Client: The target is a Pseudomonadota HTH arsR-type domain-containing protein: MEDKYVIKALAALAQPNRLQIFRLLVVKGAEGLTPALIAEELGMPANTLSFHLKELMHADLISQERSGRMAFPQISRHFS

The starting binder is an antibody Fv: VH: QVQLQQSGAELVKPGASVKLSCKASGYTFTDHDMNWVRQRPEQGLEWIGWIDPKDGETQYNEKFKGKATLTTDTSSSTAYMQLSRLTSEDSAVYFCARLGESYTYDYWGQGTLVTVSA VL: DIVMTQSPATLSVTPGDRVSLSCRASQSISYYLHWYQQKSHESPRLLIKYAKFLLSGIPSRFSGSGSGSDFTLSINSVEPEDVGVYYCQNYSNDRSTFGAGTKLELK

Predicted starting complex, target first:
Amino acid sequence: MEDKYVIKALAALAQPNRLQIFRLLVVKGAEGLTPALIAEELGMPANTLSFHLKELMHADLISQERSGRMAFPQISRHFS
Amino acid sequence: QVQLQQSGAELVKPGASVKLSCKASGYTFTDHDMNWVRQRPEQGLEWIGWIDPKDGETQYNEKFKGKATLTTDTSSSTAYMQLSRLTSEDSAVYFCARLGESYTYDYWGQGTLVTVSA
Amino acid sequence: DIVMTQSPATLSVTPGDRVSLSCRASQSISYYLHWYQQKSHESPRLLIKYAKFLLSGIPSRFSGSGSGSDFTLSINSVEPEDVGVYYCQNYSNDRSTFGAGTKLELK
Repeated sequence: MEDKYVIKALAALAQPNRLQIFRLLVVKGAEGLTPALIAEELGMPANTLSFHLKELMHADLISQERSGRMAFPQISRHFS
Repeated sequence: QVQLQQSGAELVKPGASVKLSCKASGYTFTDHDMNWVRQRPEQGLEWIGWIDPKDGETQYNEKFKGKATLTTDTSSSTAYMQLSRLTSEDSAVYFCARLGESYTYDYWGQGTLVTVSA
Repeated sequence: DIVMTQSPATLSVTPGDRVSLSCRASQSISYYLHWYQQKSHESPRLLIKYAKFLLSGIPSRFSGSGSGSDFTLSINSVEPEDVGVYYCQNYSNDRSTFGAGTKLELK
């Protein structure tokens, strides 16, 4: 069970865009990065970013935090 | 083309009310909050409040509670602001502005001049 | 509530000058500081989002910097068409706050 969780996470990170997003969130995520700001920082199209954020969420690598109506992808507590 | 078209100038007496309109086109009206901003003569920008057209939720600057009332009509893609109990301090240009996905005001109406004069 | 303080209130310049406009927030707002330009008799226009990212179509002489509570808008060589008022703005906790503005004018 623990090995399957790790393998799922590694498979999700085996893609250049998802690895870039994950690294950015590790370094700066605690400051609160909206998807729009992530897209600007990485020079990534919004629809491409949206797809990869969903993949990272499905793998439980990131979760959605909120402040009012603003949403912030953040590293999942499992991995922090 | 995103466009916000505001209603024409208003000349009103103290104590009256006025209802300003902002007609949106070129995007899905219910996908973006509509904000309202006041600019008095030779003064800066003051945020009044926003309305979410999807469910009618609003947020107001405390300064404008009891003064401004925000509504929408989704069938006509139009946002409204009613200003009540007008005084000379309410004489200003009033803008509508769309809240974009970056939480910035990416499109603005042309402004509506309201003049309150006895 | 967050207070945005802009300085100077007015800046008189000669075309070609390098200028800097200051915006300070009363508490940290991270990178959530945006700049707008308003020319005479016009609606405001978004110039810079997230402190440093220029909107499409904005001349490269404009730049933004800062994070936390201290922010700067710079124009590296002022053109006559840059005359107007510049506002900083923050959106947080479902509320919006503008600075009082800096008026840029020609000598």

Where do they meet?

Consultant: The target site spans helical K28, E31, A36, L37, E40 and E41, loop residues G32 to T34, and the strand and loop stretch from S67 to A71. Numbering is sequential along each chain. Every structure and outcome here is a computational prediction, not an assay result.

Client: The starting design is our template. What does the first step, VH S102E with VL K49E/Y91K, do?

Consultant: VH S102 grazes target A36, VL K49 forms a salt bridge with target E40, and VL Y91 rests on target M70. The variant ranks far lower, with no reliable pose. Placing acid against acid and a charge against methionine could both hurt.

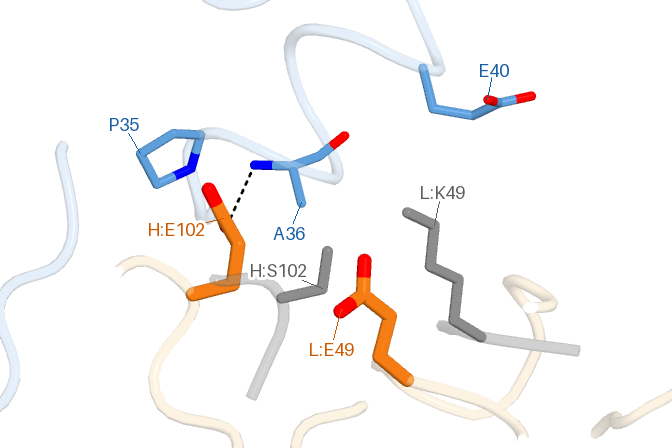
VH S102E and VL K49E near target P35, A36 and E40, with old side chains gray, new ones orange and target residues blue. Dashes in these pictures mark polar contacts in a single prediction; the description keeps to bonds found in a majority of the models.

Client: What about VH Y103R with VL Y31H?

Consultant: VH Y103, in CDR-H3, lies against target T34 and M70 and hydrogen-bonds to the R69 backbone. VL Y31, in CDR-L1, meets target E31 and L37. This pair ranks far lower. No convincing complex emerges, perhaps because both tyrosines supply important packing.

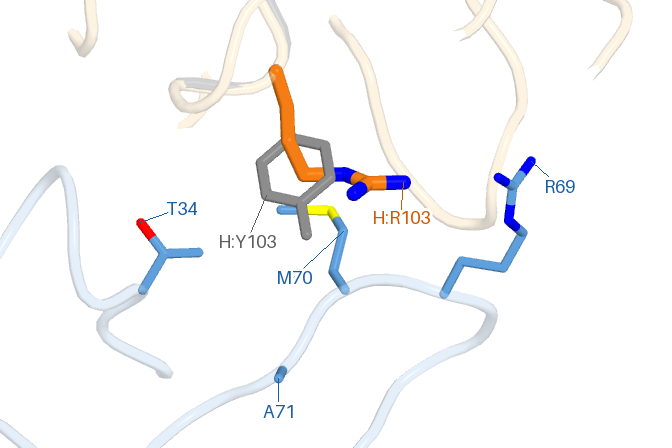
VH Y103R, overlaid on the template's pose, with target T34, R69, M70 and A71.

Client: And VH W50D/Y103V with VL Y91I?

Consultant: VH W50 leans on target R69, while both tyrosines contact target M70. The result ranks far lower and has no dependable pose. Losing three aromatics may hollow out the interface, but no single mutation can be blamed.

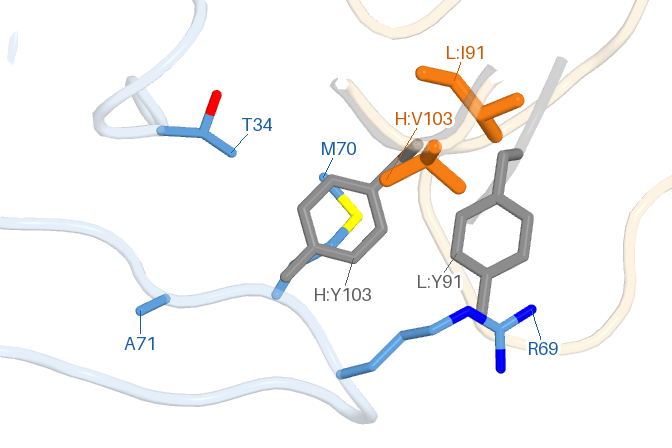
VH Y103V and VL Y91I beside target T34, R69, M70 and A71.

Client: How does VH D52Q/S102L with VL F53Y fare?

Consultant: VH D52 pairs with target R69, VH S102 skims target A36, and VL F53 lies across target E40 and E41. It ranks far lower, its placement uncertain. Removing a salt bridge or enlarging the serine might be responsible.

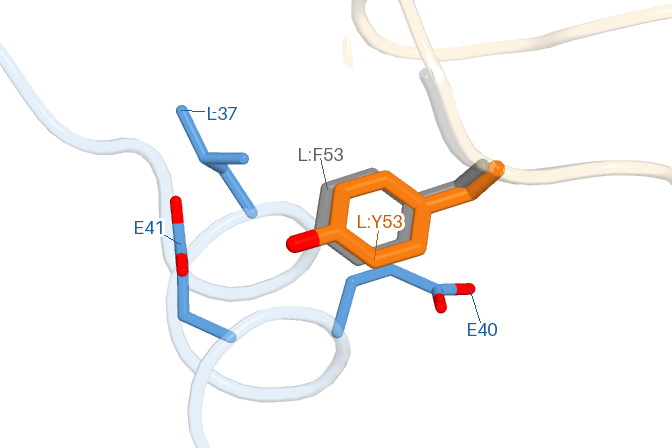
VL F53Y, overlaid on the template's pose, with target L37, E40 and E41.

Client: What about VL F53L alone?

Consultant: This replaces the CDR-L2 ring over target E40 and E41, and ranks lower. There is no trustworthy pose, but leucine may cover that helix less well than a flat ring.

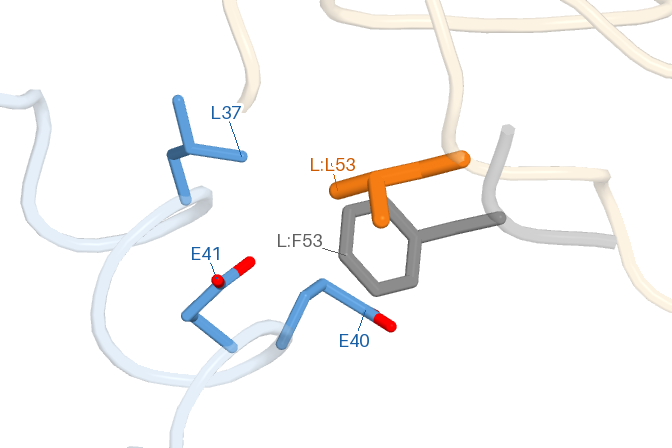
VL F53L near target L37, E40 and E41.

Client: And VH W50D with VL N93G?

Consultant: VH W50, in CDR-H2, contacts target R69, and VL N93, in CDR-L3, hydrogen-bonds to target S67. The pair ranks higher and becomes the template.

Target R69 gains a salt bridge with VH D50, backbone hydrogen bonds from VL G93 and VH E57, and contact with VH Q59, while losing its bonds to VH D52 and VL D94. Aspartate complements arginine, and glycine may let the loop settle closer, though their contributions are not separated. Evidently VH W50D is tolerated here, with both tyrosines over target M70 intact.

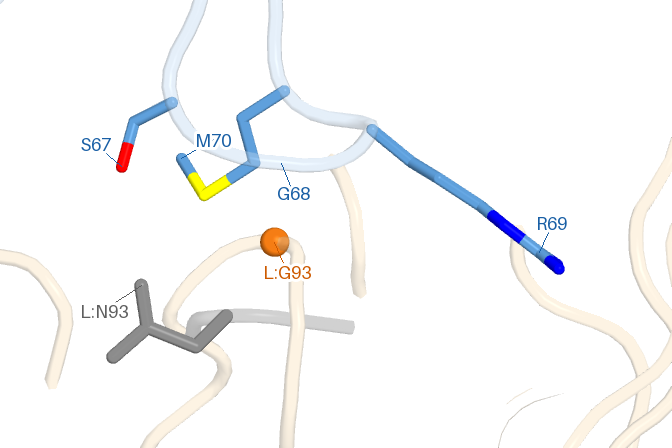
VL N93G beside target S67, G68, R69 and M70.

Client: On that template, what does VH Y103M do?

Consultant: The tyrosine covers target T34 and M70 and now hydrogen-bonds to the A71 backbone. Without it, the design ranks far lower. Methionine only brushes target M70, suggesting that a flexible hydrophobic chain cannot stand in for the ring and its hydroxyl.

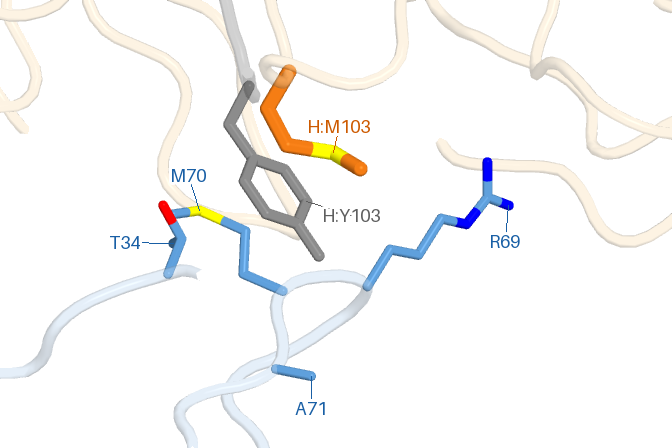
VH Y103M with target T34, R69, M70 and A71.

Client: What about VH I51Y/Y103Q with VL S92P?

Consultant: VH I51 hardly reaches target R69, VH Y103 has the contacts just described, and the VL S92 backbone bonds to target S67. This ranks far lower, without a credible pose. Losing VH Y103 may suffice, and proline could also distort CDR-L3.

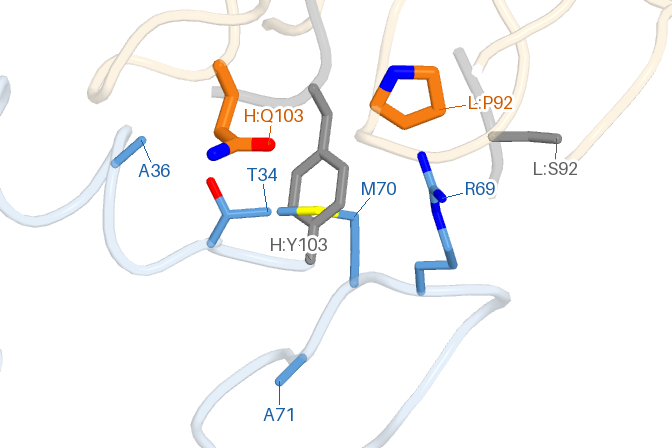
VH Y103Q and VL S92P near target T34, A36, R69, M70 and A71.

Client: And VL Y31D?

Consultant: VL Y31 sits against target L37. The mutation ranks far lower. The pose is unresolved, but aspartate probably gives up hydrophobic contact while bringing negative charge near target E31.

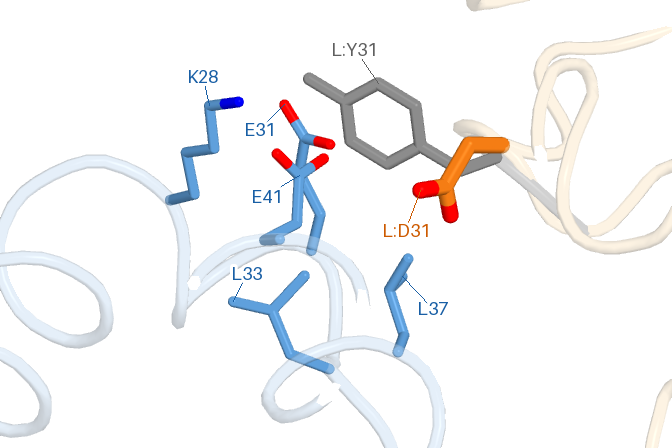
VL Y31D, overlaid on the template's pose, with target K28, E31, L33, L37 and E41.

Client: How about VH Q59Y with VL Y91I?

Consultant: VH Q59 flanks target R69, and VL Y91 covers target M70. Together the mutations rank lower. VH Y59 contacts target G68 instead, VL I91 scarcely reaches target R69 and M70, and VH D33 loses its salt bridge. New backbone bonds to target R69 apparently do not compensate.

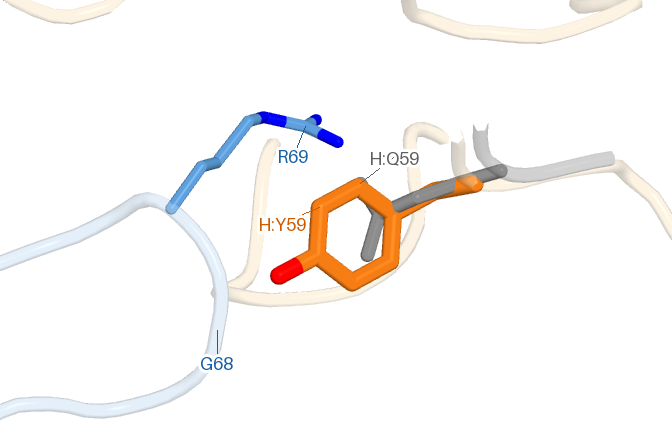
VH Q59Y beside target G68 and R69.

Client: And VH Q59S with VL K49G?

Consultant: The glutamine touches target R69, and the lysine, a framework residue, pairs with target E40. Shortening both ranks far lower and leaves no reliable pose, plausibly because neither replacement reaches the old partner.

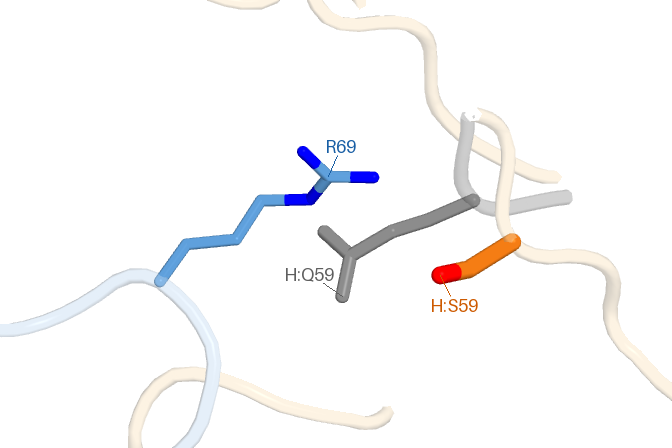
VH Q59S near target R69.

Client: What does VL S30H/F53Y/L55Q do?

Consultant: VL S30 grazes target E31, VL F53 rests on target E40, and VL L55 has no consistent contact. This ranks higher and is carried forward as the template. VL H30 lies against target E31, and VL Y53 spans target L37, E40 and E41, hydrogen-bonding to E41. VL Q55 still lacks a steady partner. Keeping the ring while adding a donor for glutamate may help, though this step does not isolate it.

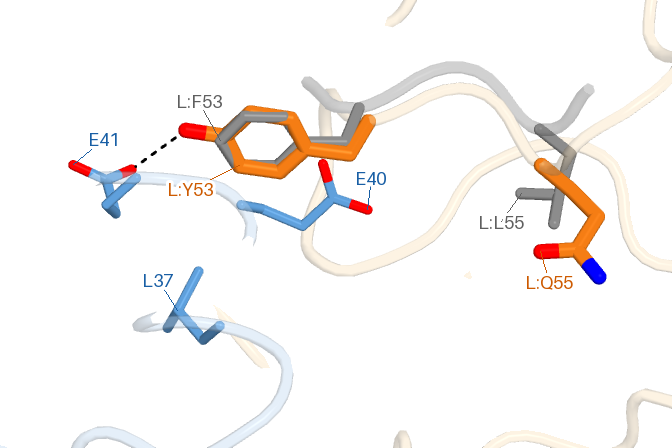
VL F53Y/L55Q with target L37, E40 and E41.

Client: What about VH D52T with VL Y31F?

Consultant: VH D52 now only skims target R69, while VL Y31 hydrogen-bonds to target E31 and contacts L33 and L37. The variant ranks about level, so the template stays. VH T52 hydrogen-bonds to target R69, and VL F31 covers target E31, G32, L33 and L37. The tyrosine hydroxyl seems dispensable, unless the two mutations offset each other.

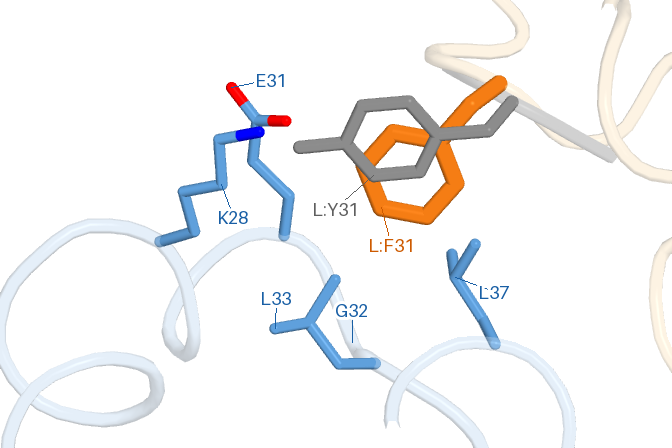
VL Y31F among target K28, E31, G32, L33 and L37.

Client: And VL Y31W?

Consultant: It replaces the same tyrosine over target E31, L33 and L37. Tryptophan ranks higher, giving a new template. It covers those residues plus target G32, whose backbone it hydrogen-bonds. A broader ring with its own donor probably suits this mix of leucines and exposed backbone.

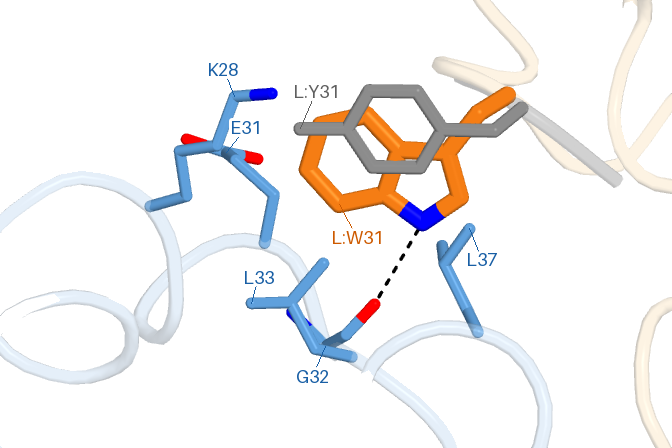
VL Y31W among target K28, E31, G32, L33 and L37.

Client: How does VH D52Y with VL H30K/Y53R fare?

Consultant: VH D52 brushes target R69, VL H30 bonds to target E31, and VL Y53 spans target L37, E40 and E41. The combination ranks far lower. VH Y52 and VL K30 make only marginal contact. VL R53 forms a salt bridge with target E41 but approaches positively charged target K28. That repulsion, and lost hydrogen bonds to target G32 and T34, may outweigh the new pairing.

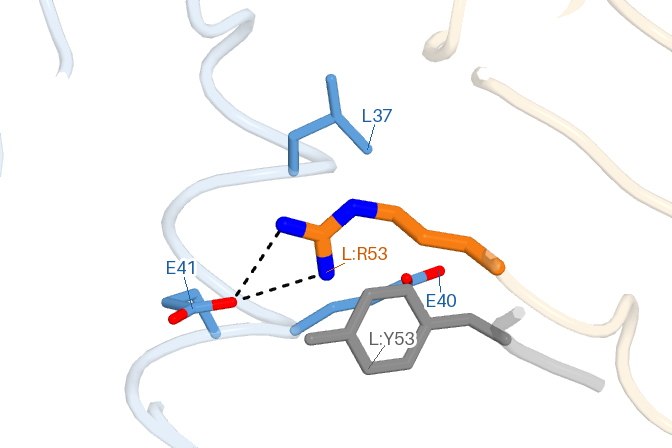
VL Y53R near target L37, E40 and E41.

Client: And the reversion VL H30S?

Consultant: The histidine touches and hydrogen-bonds to target E31. The ranking is essentially unchanged, and the template is kept. Serine also bonds to target E31, which suggests that the earlier triple mutation owes little to histidine.

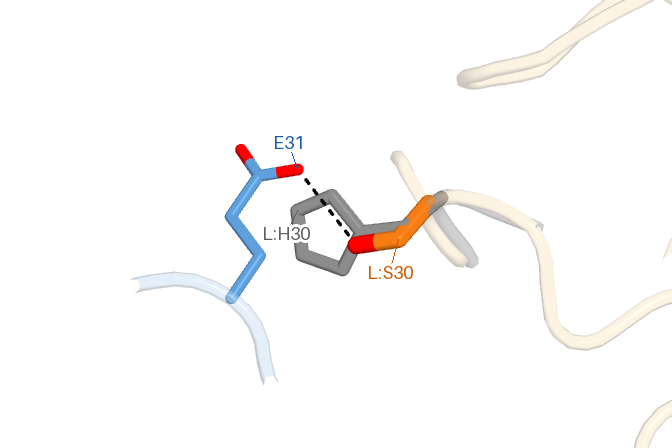
VL H30S beside target E31.

Client: Which design is best overall?

Consultant: The one carrying VH W50D and VL S30H/Y31W/F53Y/L55Q/N93G. It ranks far higher than the start and has a confidently predicted interface.

Its sequence is: VH: QVQLQQSGAELVKPGASVKLSCKASGYTFTDHDMNWVRQRPEQGLEWIGDIDPKDGETQYNEKFKGKATLTTDTSSSTAYMQLSRLTSEDSAVYFCARLGESYTYDYWGQGTLVTVSA VL: DIVMTQSPATLSVTPGDRVSLSCRASQSIHWYLHWYQQKSHESPRLLIKYAKYLQSGIPSRFSGSGSGSDFTLSINSVEPEDVGVYYCQNYSGDRSTFGAGTKLELK

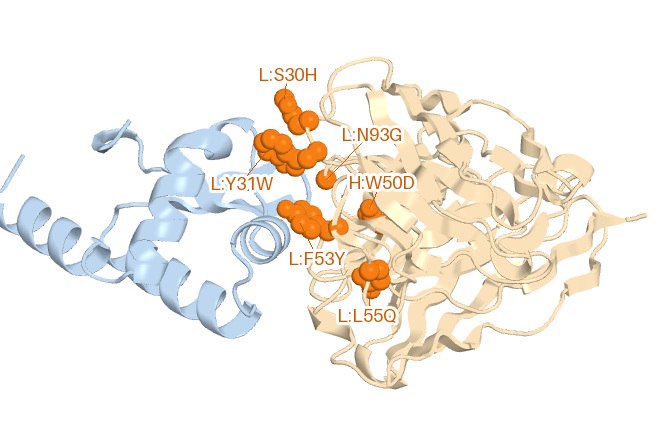
The final complex, with the target pale blue, the binder pale orange and side chains that differ from the start as orange spheres.

Client: What does this target want from a binder?

Consultant: The predictions favor acids at VH 33 and 50 around target R69, with VH Q59 alongside and glycine at VL 93 bonding backbone to backbone. They favor aromatic cover elsewhere: VH Y103, VL Y32 and VL Y91 over target M70, and VL W31, Y50 and Y53 around target L37. VL K49 supplies the counter-charge for target E40. There appears to be some latitude for serine at VL 30 and threonine at VH 52.

They disfavor replacing VH Y103, putting an acid at VL 31, or trading the VL 53 ring for leucine. Losing VL K49 or Y91, or placing arginine near target K28, also looks unfavorable, although that evidence comes only from combined mutations.